The target was an HD domain-containing protein from Euryarchaeota.

Target sequence: MQNEIDAMLEHVRTVLQGSGAHGFDHTLRVVRLSEEIGAREGADMDILIPAALFHDIARPLEERTGALHEEEGARMAEAYLRSIGYPEDRIAAIAHAVRAHRYSTGIDPATLEARVLSDADKLDAMGAVGIARTFMQAGERGGGIPDAVDHIRAKLLNLKDLMYTKTAREIAAKRHALLVAFLAALEEECVPAQ

Starting antibody Fv, numbered sequentially along each chain: VH: EVQLVESGGGLVQPGGSLRLSCAASGFTLSEYDMNWVRQAPGKGLEWVGQINAYTGGGTTHYAESVKGRFTISRDDSKNSLYLQMNSLKTEDTAVYYCARLPIWSHSDNDYWGQGTTVTVSS VL: DIVMTQTPLSLSVTPGQPASISCKSSQSILNIFDDIQLNWVLQKPGQSPQRLIYEASNRDSGVPDRFSGSGSGTDFTLKISRVEAEDVGVYYCMQNLDLVTFGQGTKLEIK

Predicted structure:
Amino acid sequence: MQNEIDAMLEHVRTVLQGSGAHGFDHTLRVVRLSEEIGAREGADMDILIPAALFHDIARPLEERTGALHEEEGARMAEAYLRSIGYPEDRIAAIAHAVRAHRYSTGIDPATLEARVLSDADKLDAMGAVGIARTFMQAGERGGGIPDAVDHIRAKLLNLKDLMYTKTAREIAAKRHALLVAFLAALEEECVPAQ
Amino acid sequence: EVQLVESGGGLVQPGGSLRLSCAASGFTLSEYDMNWVRQAPGKGLEWVGQINAYTGGGTTHYAESVKGRFTISRDDSKNSLYLQMNSLKTEDTAVYYCARLPIWSHSDNDYWGQGTTVTVSS
Amino acid sequence: DIVMTQTPLSLSVTPGQPASISCKSSQSILNIFDDIQLNWVLQKPGQSPQRLIYEASNRDSGVPDRFSGSGSGTDFTLKISRVEAEDVGVYYCMQNLDLVTFGQGTKLEIK
């Protein structure tokens, strides 16, 4: 099992090499969050960790072609897992978790593992890393501080209410408080036109 | 309230020059990406160019059709956006809008001026 | 450059009947937070453009609920469930992921 996880990790690292905000570093943070939440929630780690590793593997394909990364990622995960003889019922659960991980698609995560992965992915958008990613994206587009602030207010402050698991809600409460404190500090430091 | 008011349109001969102005009120113009969009008579909307917010370095971007002929600038002291148009062609005849278009769709409304008309003919 | 392609370019509709407009992007228009950077903009006769729909499916304030947007990947649709006389104008899809690009426009007319 650990040797299989290490092989999966190296495979995903290679595919995501050079990717931006959805690169391998994001995948590693989602794996770590999934481990923390999954352990406390009683998730099957032989489903959850592979799902977390594969969840964004199709992002380069999506960027190039417009194919939905959750659908193609699920297919890529199935292909890889079958090639190493992973149990078919676990492959199906992994594919479901990858397919259902994006909160904006409306696909309902039907399993504990899919819910934990969805929560972990949302949590990575929150907190200090989420603030940094938001401003980096705004900067790449040439946007201003107001654009990043509007994104945090319109999207990131709502994520705490979209958590499925109790553990994720606890982590989200802390990350949400940081977002609120950051916005308050930023508003105080920025000189308004009055 | 946010308002954008274009001015400076008029009749000009091919090869001539014209400078359009866009006065902004209700917000600090340099904090946002600002765009020029034009519409030739009976035609669709065509993006002309953008100037990035101050924090994005104030970098300018242009449609290929106007690159090298048009220059976008702003004057922070007047809270105003400008479009300098040189080497004008008859195909530049259009209504010109200045617009604040958010870099993310969810952040705020689009804001458009009423437009100013440029006619390039001999 | 991200190319936006609309169909049809012109549409004549009997009042009270539905209308549907398609838009296709040349590539994915998702930002890093998976927000779809697709907008629908209406220009009524003699007026400045005005956004109706953002993020493919969200109506701006004051937009009637007979307008609905949908789509994912590179394929997007604007629907008007029951066309009214005030809906006449030109409809544009617009991407704002990488600078700004408009579709060619769809002129909606009443029969």
């Amino acid at each position: 099992m650990q040797n299989e996880i290490d092989a999966m990790l190296e495979h995903v690292r290679t595919v995501l090499q050079g990717s931006g905000a959805h690169g391998f570093d994001h995948t590693l943070r989602v794996v770590r969050l999934s481990e923390e939440i999954g352990a406390r929630e009683g998730a099957d780690m032989d489903i959850l960790i592979p799902a977390a590793l594969f969840h964004d593997i199709a992002r380069p394909l999506e960027e190039r072609t417009g194919a939905l990364h959750e659908e193609e990622g699920a297919r890529m995960a199935e292909a890889y897992l079958r090639s190493i003889g992973y149990p078919e019922d676990r492959i199906a659960a992994i594919a479901h978790a990858v397919r259902a991980h994006r909160y904006s698609t409306g696909i309902d995560p039907a399993t504990l593992e899919a819910r934990v992965l969805s929560d972990a992915d949302k949590l990575d958008a929150m907190g200090a890393v989420g603030i940094a990613r938001t401003f980096m994206q705004a900067g790449e587009r040439g946007g201003g501080i107001p654009d990043a602030v509007d994104h945090i207010r319109a999207k990131l402050l709502n994520l705490k209410d979209l958590m499925y698991t109790k553990t994720a809600r606890e982590i989200a409460a802390k990350r949400h408080a940081l977002l609120v404190a950051f916005l308050a500090a930023l508003e105080e430091e920025c000189v308004p036109a009055q | 309230e946010v308002q954008l008011v274009e001015s400076g349109g008029g009749l000009v001969q091919p090869g001539g020059s014209l400078r359009l102005s866009c006065a902004a009120s209700g917000f600090t113009l340099s904090e946002y990406d600002m765009n020029w969009v034009r519409q030739a008579p009976g035609k669709g909307l065509e993006w002309v160019g953008q100037i990035n917010a101050y924090t994005g370095g104030g970098t300018t971007h242009y449609a290929e059709s106007v690159k090298g002929r048009f220059t976008i600038s702003r004057d922070d002291s007047k809270n105003s956006l400008y479009l300098q148009m040189n080497s004008l062609k008859t195909e530049d005849t259009a209504v010109y809008y200045c617009a604040r278009l958010p870099i993310w769709s969810h952040s705020d409304n689009d804001y458009w001026g009423q437009g100013t008309t440029v006619t390039v003919s001999s | 450059d991200i190319v936006m392609t609309q169909t049809p370019l012109s549409l004549s509709v009997t009042p009270g009947q539905p209308a549907s407009i398609s838009c296709k992007s040349s590539q994915s228009i998702l930002n890093i937070f998976d927000d779809i950077q697709l907008n629908w903009v209406l220009q009524k006769p003699g007026q400045s453009p005005q956004r109706l729909i953002y993020e493919a499916s969200n109506r701006d304030s004051g937009v009637p609920d007979r307008f609905s947007g949908s789509g994912s990947g590179t394929d997007f649709t604007l629907k008007i469930s029951r066309v009214e006389a005030e809906d006449v104008g030109v409809y544009y899809c617009m991407q704002n992921l990488d600078l700004v690009t408009f579709g060619q426009g769809t002129k909606l007319e009443i029969k």

All structures and binding effects described here were predicted by computation, and none was measured experimentally.

## Mutant 1: light-chain Ser28 and Phe33

The first mutant combined light-chain p.Ser28Gly and p.Phe33His, both in CDR-L1. The starting antibody could not be placed reliably on the target, so neither old residue had assignable contacts.

The pair came out behind in the prediction and was dropped. Its placement was also uncertain. Glycine makes a loop more flexible and histidine is more polar than phenylalanine, but there were no contacts to show whether either difference mattered.

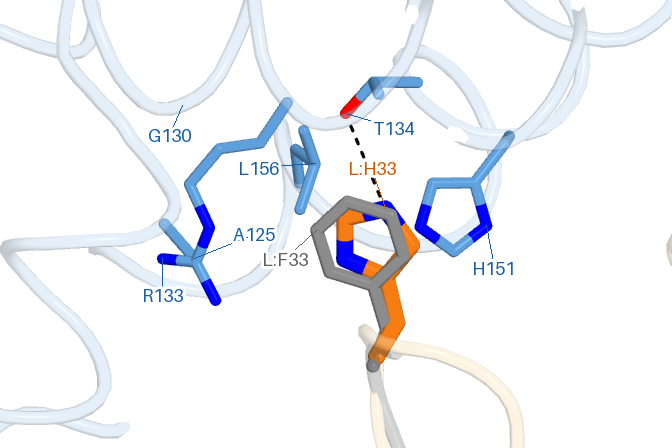
Light-chain p.Phe33His near target Arg133, Thr134, His151 and Leu156, with the old side chain in gray, the new one in orange and target residues in blue. These views use one predicted model apiece and draw its polar contacts as dashes; a bond that most other predictions lack is treated as absent in the text.

## Mutant 2: heavy-chain Ile103 and His106

In CDR-H3, heavy-chain p.Ile103Arg replaced a branched hydrophobic side chain with a long cationic one, while p.His106Gln exchanged a ring for an amide. What the old residues touched was unknown.

Predicted binding was weaker, and the parent sequence stayed as it was. No dependable binding geometry emerged, so the loss could not be traced to either swap.

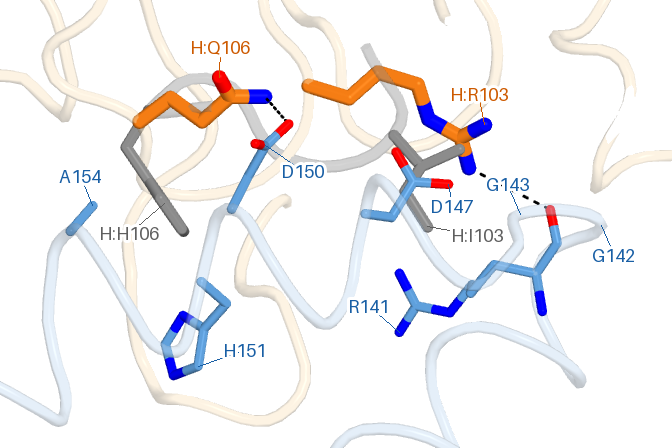
Heavy-chain p.Ile103Arg and p.His106Gln with target Arg141, Asp147, Asp150 and His151.

## Mutant 3: light-chain Phe33 and Glu55

Light-chain p.Phe33Tyr added a hydroxyl to a CDR-L1 ring, and light-chain p.Glu55Trp put a bulky aromatic in place of an acid in CDR-L2. Neither original residue had a known partner on the target.

Together the swaps were predicted to diminish binding, and neither was kept. Both added bulk, but with the complex still unresolved, crowding was only a guess.

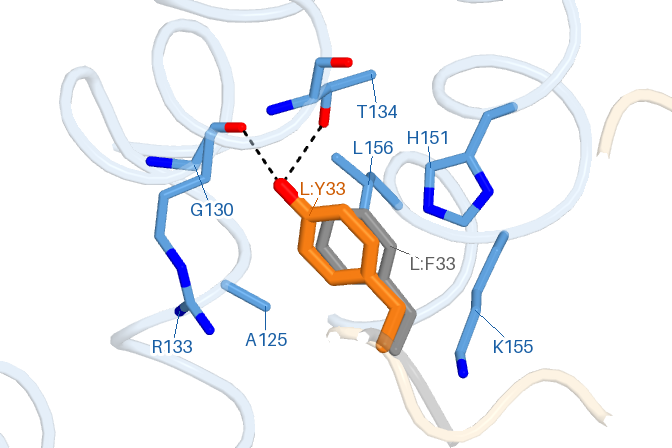
Light-chain p.Phe33Tyr among target Ala125, Arg133, His151 and Lys155.

## Mutant 4: heavy-chain Thr55

Heavy-chain p.Thr55Ile, in CDR-H2, preserved the branching of the side chain while removing its hydroxyl. The threonine's contacts were undefined.

This swap was predicted to destabilize the complex, so threonine remained. A smaller or more polar residue may have suited the position, although the mutant gave no trustworthy structure against which to check that idea.

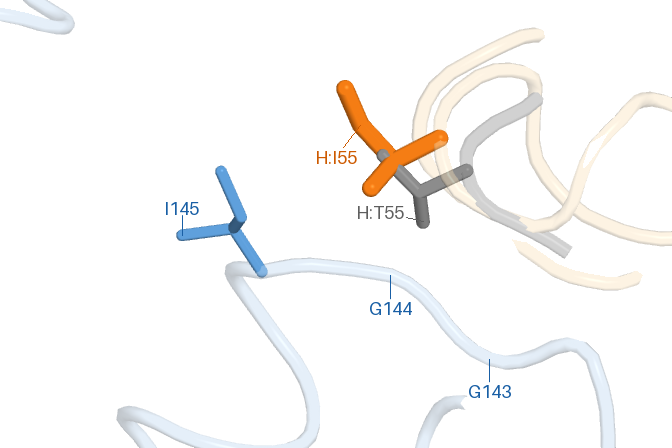
Heavy-chain p.Thr55Ile beside target Gly143, Gly144 and Ile145.

## Mutant 5: heavy-chain His106

Heavy-chain p.His106Ser shortened a CDR-H3 side chain whose surroundings were uncertain in the parent sequence.

Predicted binding was essentially unchanged, and histidine was retained. The serine formed a hydrogen bond to target Asp150, on a helix. A hydroxyl is a natural partner for a carboxylate, but this plausible contact brought no overall advantage.

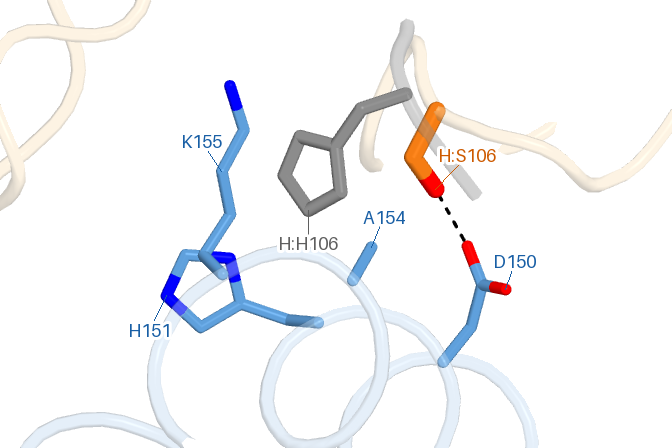
Heavy-chain p.His106Ser with target Asp150, His151, Ala154 and Lys155.

## Mutant 6: heavy-chain Tyr32 and Asn52

Heavy-chain p.Tyr32Lys introduced a positive charge into CDR-H1, and heavy-chain p.Asn52Ile made CDR-H2 more hydrophobic. Again, no contacts could be assigned to the old residues.

The mutant came out about level in the prediction and was not carried forward. Since neither it nor the parent sequence had a settled position on the target, the tie said little about what these sites would tolerate in a well-formed interface.

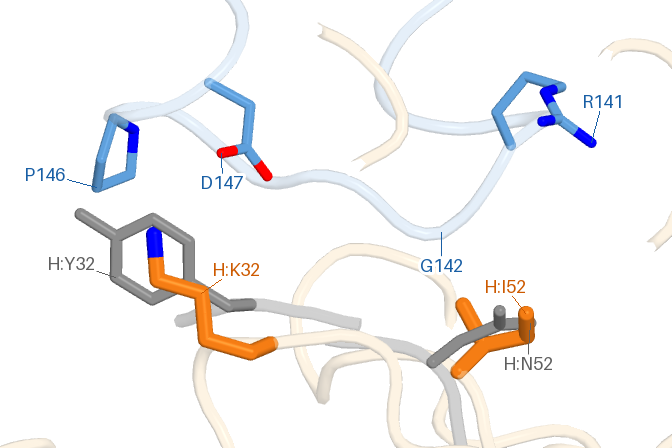
Heavy-chain p.Asn52Ile and p.Tyr32Lys near target Arg141, Gly142, Pro146 and Asp147.

## Mutant 7: light-chain Ile32

Light-chain p.Ile32Asp exchanged a hydrophobic CDR-L1 residue for a short acidic one. The isoleucine had no reliably modelled contacts.

Predicted binding was far stronger, and this mutant became the parent sequence. Light-chain Asp32 formed a salt bridge with target Arg133 and rested against target Ala21 and Gln137. Its backbone also hydrogen-bonded to target His22, Arg133 and Gln137.

As the only swap, it could take the credit. Target Arg133 and Gln137 lie one helical turn apart and present a polar surface, which probably suited a carboxylate better than a hydrocarbon. Backbone hydrogen bonds do not require aspartate, but its charge pairing may have helped position the loop to make them.

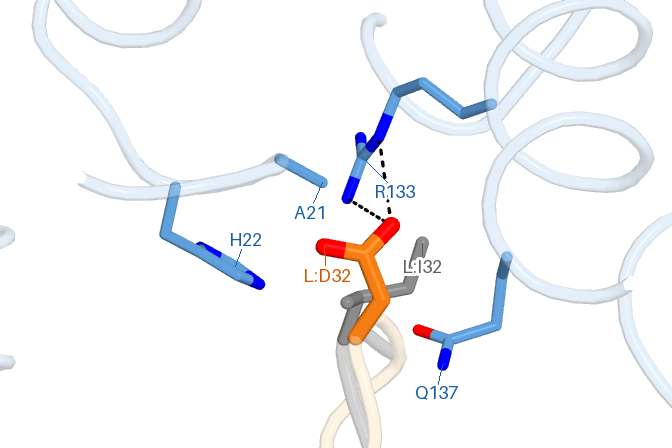
Light-chain p.Ile32Asp with target Ala21, His22, Arg133 and Gln137.

## Mutant 8: heavy-chain Gly56 and Ser107

Heavy-chain p.Gly56Ser in CDR-H2 was paired with heavy-chain p.Ser107Ala in CDR-H3. The glycine had only grazed target Gly142 and Gly143, while the old serine lay against target Asp150.

The combination was predicted to boost binding, and both swaps entered the parent sequence. Heavy-chain Ser56 sat against target Gly142 and hydrogen-bonded to the backbone of Gly143, a bond that heavy-chain Thr55 gave up. Heavy-chain Ala107 kept the contact with target Asp150. Elsewhere, target Lys155 lost its salt bridge with light-chain Glu55 and gained a hydrogen bond to the backbone of light-chain Phe33.

A glycine-rich target loop offers mostly backbone, so a small hydroxyl-bearing side chain was a plausible match. The two swaps were not separated here, however.

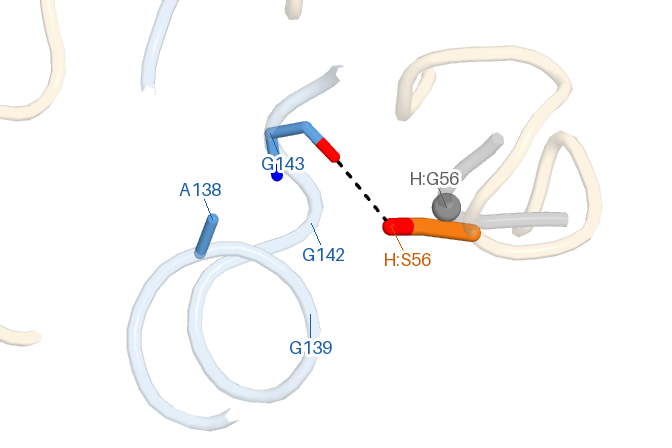
Heavy-chain p.Gly56Ser beside target Ala138, Gly139, Gly142 and Gly143.

## Mutant 9: heavy-chain Ala53 and light-chain Asn31

This mutant carried heavy-chain p.Ala53Asn in CDR-H2 and light-chain p.Asn31Ile in CDR-L1. The alanine had shared a backbone-to-backbone hydrogen bond with target Gly142 and nestled against Gly143. The old asparagine had made only glancing contact with target Gln137 and Arg141.

It came out far behind in the prediction and was discarded. The antibody no longer had a dependable placement. Backbone pairing requires a close approach, which a larger residue at heavy-chain position 53 may have obstructed. Alternatively, the isoleucine may have disturbed the loop next to light-chain Asp32.

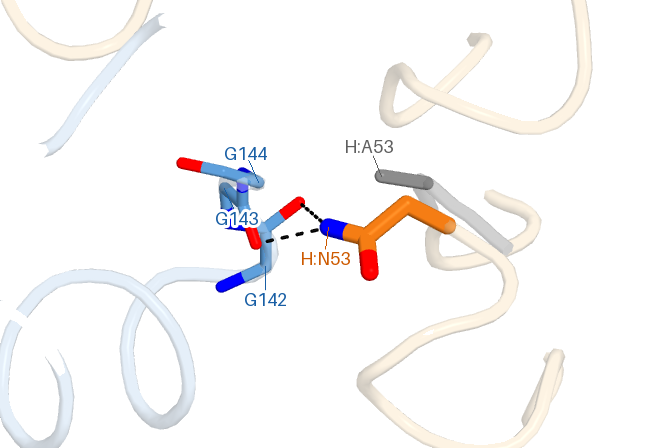
Heavy-chain p.Ala53Asn next to target Gly142, Gly143 and Gly144.

## Mutant 10: heavy-chain Trp104 and light-chain Leu30

Heavy-chain p.Trp104Asn removed a large aromatic from CDR-H3, while light-chain p.Leu30Trp added one to CDR-L1. The old tryptophan had contacted target Thr134, Gln137, Ala138, Asp147, Ala148 and His151, with a hydrogen bond to His151. The leucine had leaned on target Glu62.

Predicted binding was much weaker, leaving the parent sequence in place. Heavy-chain Asn104 hydrogen-bonded to target Arg141 and the backbone of Asp147, but of the former packing partners only His151 remained. Light-chain Trp30 met target Arg102. Among other shifts, heavy-chain Glu31 and Tyr32 lost contact with target Pro146, and heavy-chain Asp33 came close to the like-charged target Asp147.

The new hydrogen bonds probably could not replace a ring filling the space between two target helices, though the light-chain swap may also have contributed.

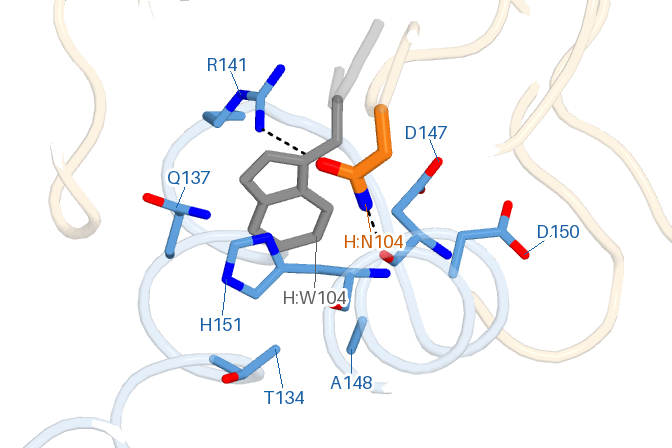
Heavy-chain p.Trp104Asn among target Thr134, Gln137, Arg141, Asp147 and His151.

## Mutant 11: heavy-chain Gly26 and light-chain Leu97

Heavy-chain p.Gly26Thr changed a CDR-H1 residue with no persistent target contact. It came with light-chain p.Leu97Asp in CDR-L3, where the leucine's backbone had hydrogen-bonded to target Arg141.

The pair was predicted to destabilize the complex severely and was not kept. Light-chain Asp97 preserved the backbone bond and even added a salt bridge to target Arg141, while heavy-chain Thr26 stayed out of the interface. Heavy-chain Asn52 and Ser56 gained hydrogen bonds to the target's glycine-rich loop, but heavy-chain Ala53 lost its backbone pairing there. Heavy-chain Glu31 and Tyr32 again left target Pro146, and heavy-chain Asp33 approached target Asp147.

The heavy-chain rearrangement may have outweighed the salt bridge. Either swap could have caused it, since replacing glycine can reshape a loop without touching the target.

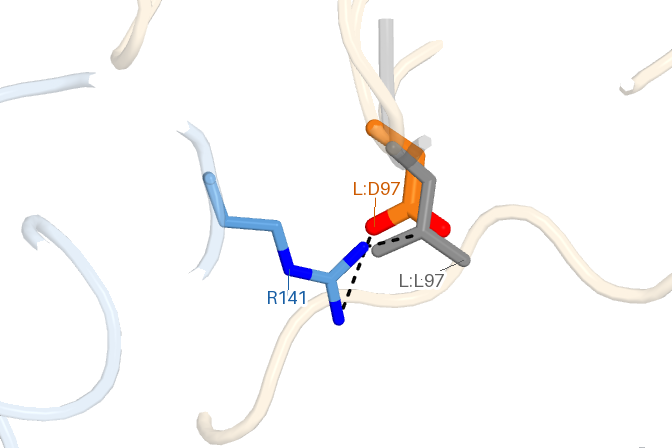
Light-chain p.Leu97Asp with target Arg141.

## Mutant 12: heavy-chain Asp33

Heavy-chain p.Asp33Gln replaced a CDR-H1 acid with a longer, neutral amide. The aspartate had rested against target Gly142.

The swap was predicted to stabilize the complex and joined the parent sequence. The glutamine hydrogen-bonded to the backbone of target Arg141. Heavy-chain Ile103 gained contact with target Gly143, and heavy-chain His106 took over from Ala107 against target Asp150. Target Lys155 traded its bond to the light-chain Phe33 backbone for a renewed salt bridge with light-chain Glu55.

Unlike a charged aspartate, glutamine can donate a hydrogen bond to a backbone carbonyl, which probably helped. Removing a negative charge from the neighborhood of target Asp147 may have helped too.

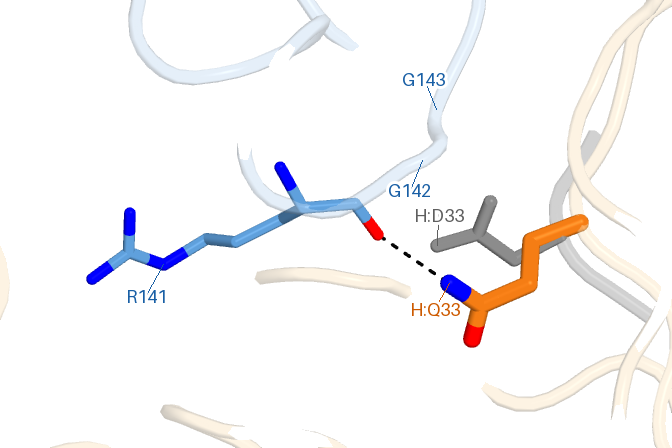
Heavy-chain p.Asp33Gln beside target Arg141, Gly142 and Gly143.

## Mutant 13: heavy-chain Trp104 and light-chain Glu55

Heavy-chain p.Trp104Phe was combined with light-chain p.Glu55Gln. In the parent sequence, the CDR-H3 tryptophan lay against target Gln137, Ala138, Asp147 and His151 and hydrogen-bonded to the Asp147 backbone. The CDR-L2 glutamate formed the salt bridge with target Lys155.

This mutant came out ahead in the prediction, and both swaps were carried forward. Phenylalanine kept the same packing partners without the hydrogen bond, while light-chain Gln55 made no lasting target contact. Light-chain Phe33 now lay against target Lys155 and regained its backbone bond to it. Heavy-chain Ile103 lost contact with target Ala138.

Taken with the asparagine mutant, this suggested that aromatic packing mattered more than hydrogen bonding at heavy-chain position 104. Removing the glutamate may also have freed the lysine to engage CDR-L1, so neither swap could be credited alone.

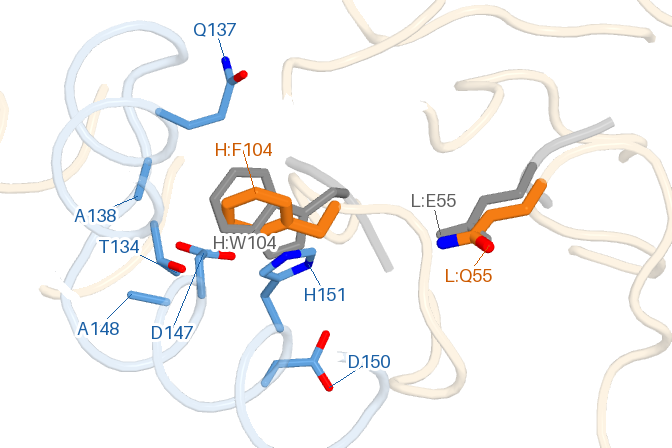
Heavy-chain p.Trp104Phe and light-chain p.Glu55Gln, shown with target Gln137, Ala138, Asp147 and His151.

## Mutant 14: heavy-chain Ile103 and Ala107

Heavy-chain p.Ile103Val trimmed one CDR-H3 side chain, and p.Ala107Ser restored the original serine in the same loop. The isoleucine had touched target Arg141, Gly143 and Asp147, with its backbone hydrogen-bonded to Arg141. The alanine no longer had a consistent target contact.

The prediction showed no appreciable change in binding, so the parent sequence stood. Valine kept the same neighbors but lacked the backbone bond, and serine did not engage the target. Both positions appeared to tolerate these conservative swaps.

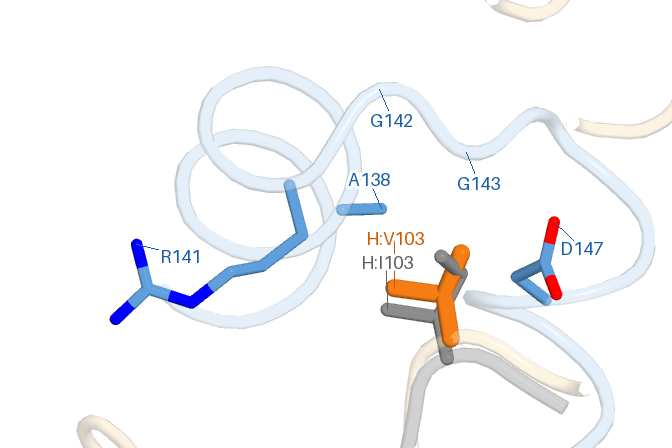
Heavy-chain p.Ile103Val near target Arg141, Gly143 and Asp147.

## Mutant 15: heavy-chain Thr28 and light-chain Asn31

Heavy-chain p.Thr28Tyr in CDR-H1 accompanied light-chain p.Asn31Ser in CDR-L1. The threonine had just brushed target Ala193, and the asparagine had lightly contacted target Gln137 and Arg141.

Predicted binding stayed about the same, and neither swap was adopted. The tyrosine lay along target Val191, Pro192 and Ala193, near the C terminus, and hydrogen-bonded to the Pro192 backbone. The new serine only skimmed target Arg141. Meanwhile, light-chain Ser28 lost contact with target Glu62, and light-chain Asp32 lost its backbone bonds to target Arg133 and Gln137. Gains at the edge of the interface may have been offset by losses in CDR-L1.

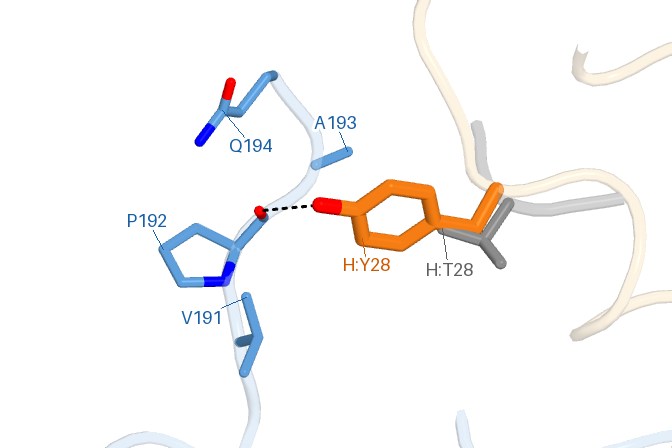
Heavy-chain p.Thr28Tyr alongside target Val191, Pro192, Ala193 and Gln194.

## The final sequence and what the predictions favored

Mutant 13 was the best design overall, with far stronger predicted binding than the start and a confidently modelled interface. It carried light-chain p.Ile32Asp and p.Glu55Gln, plus heavy-chain p.Asp33Gln, p.Gly56Ser, p.Trp104Phe and p.Ser107Ala.

Final sequence: VH: EVQLVESGGGLVQPGGSLRLSCAASGFTLSEYQMNWVRQAPGKGLEWVGQINAYTSGGTTHYAESVKGRFTISRDDSKNSLYLQMNSLKTEDTAVYYCARLPIFSHADNDYWGQGTTVTVSS VL: DIVMTQTPLSLSVTPGQPASISCKSSQSILNDFDDIQLNWVLQKPGQSPQRLIYQASNRDSGVPDRFSGSGSGTDFTLKISRVEAEDVGVYYCMQNLDLVTFGQGTKLEIK

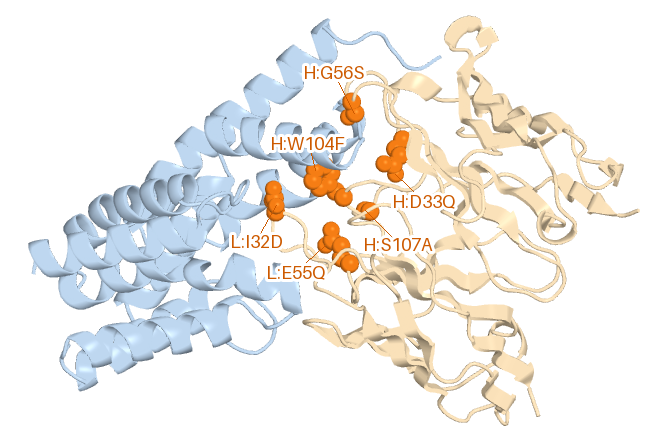
The whole final complex, with the target in pale blue, the antibody in pale orange and side chains that differ from the start as orange spheres.

On the light chain, the predictions most clearly favored aspartate over isoleucine at position 32, beside target Arg133 and Gln137. Its backbone bonds persisted in the final model, although the salt bridge did not and target Glu140 lay nearby, so charge pairing was probably only part of its value. Light-chain Phe33 supplied a broad aromatic contact involving target Ala125, Thr134, His151 and Leu156. Acids complemented the neighboring basic residues, with light-chain Asp34 pairing with target Arg59 and Arg102, and light-chain Asp35 with target Lys155.

On the heavy chain, the favored designs had an aromatic at position 104, a branched hydrophobic residue at 103 and a neutral hydrogen-bond donor at 33. Small heavy-chain residues, Ala53, Thr55 and Ser56, followed the target from Gly142 to Ile145. Both chains converged on target Arg141, through hydrogen bonds with heavy-chain Gln33, light-chain Gln37 and the backbones of heavy-chain Ile103 and light-chain Asn96 and Leu97.

The predictions argued against isoleucine at heavy-chain position 55, at least in the starting antibody. More tentatively, because the swaps came in pairs, they discouraged enlarging heavy-chain Ala53, removing the ring at heavy-chain position 104, making light-chain Phe33 more polar or putting an acid at light-chain position 97. Overall, they favored preserving aromatic packing and a close backbone fit over adding a salt bridge or hydrogen bond at their expense.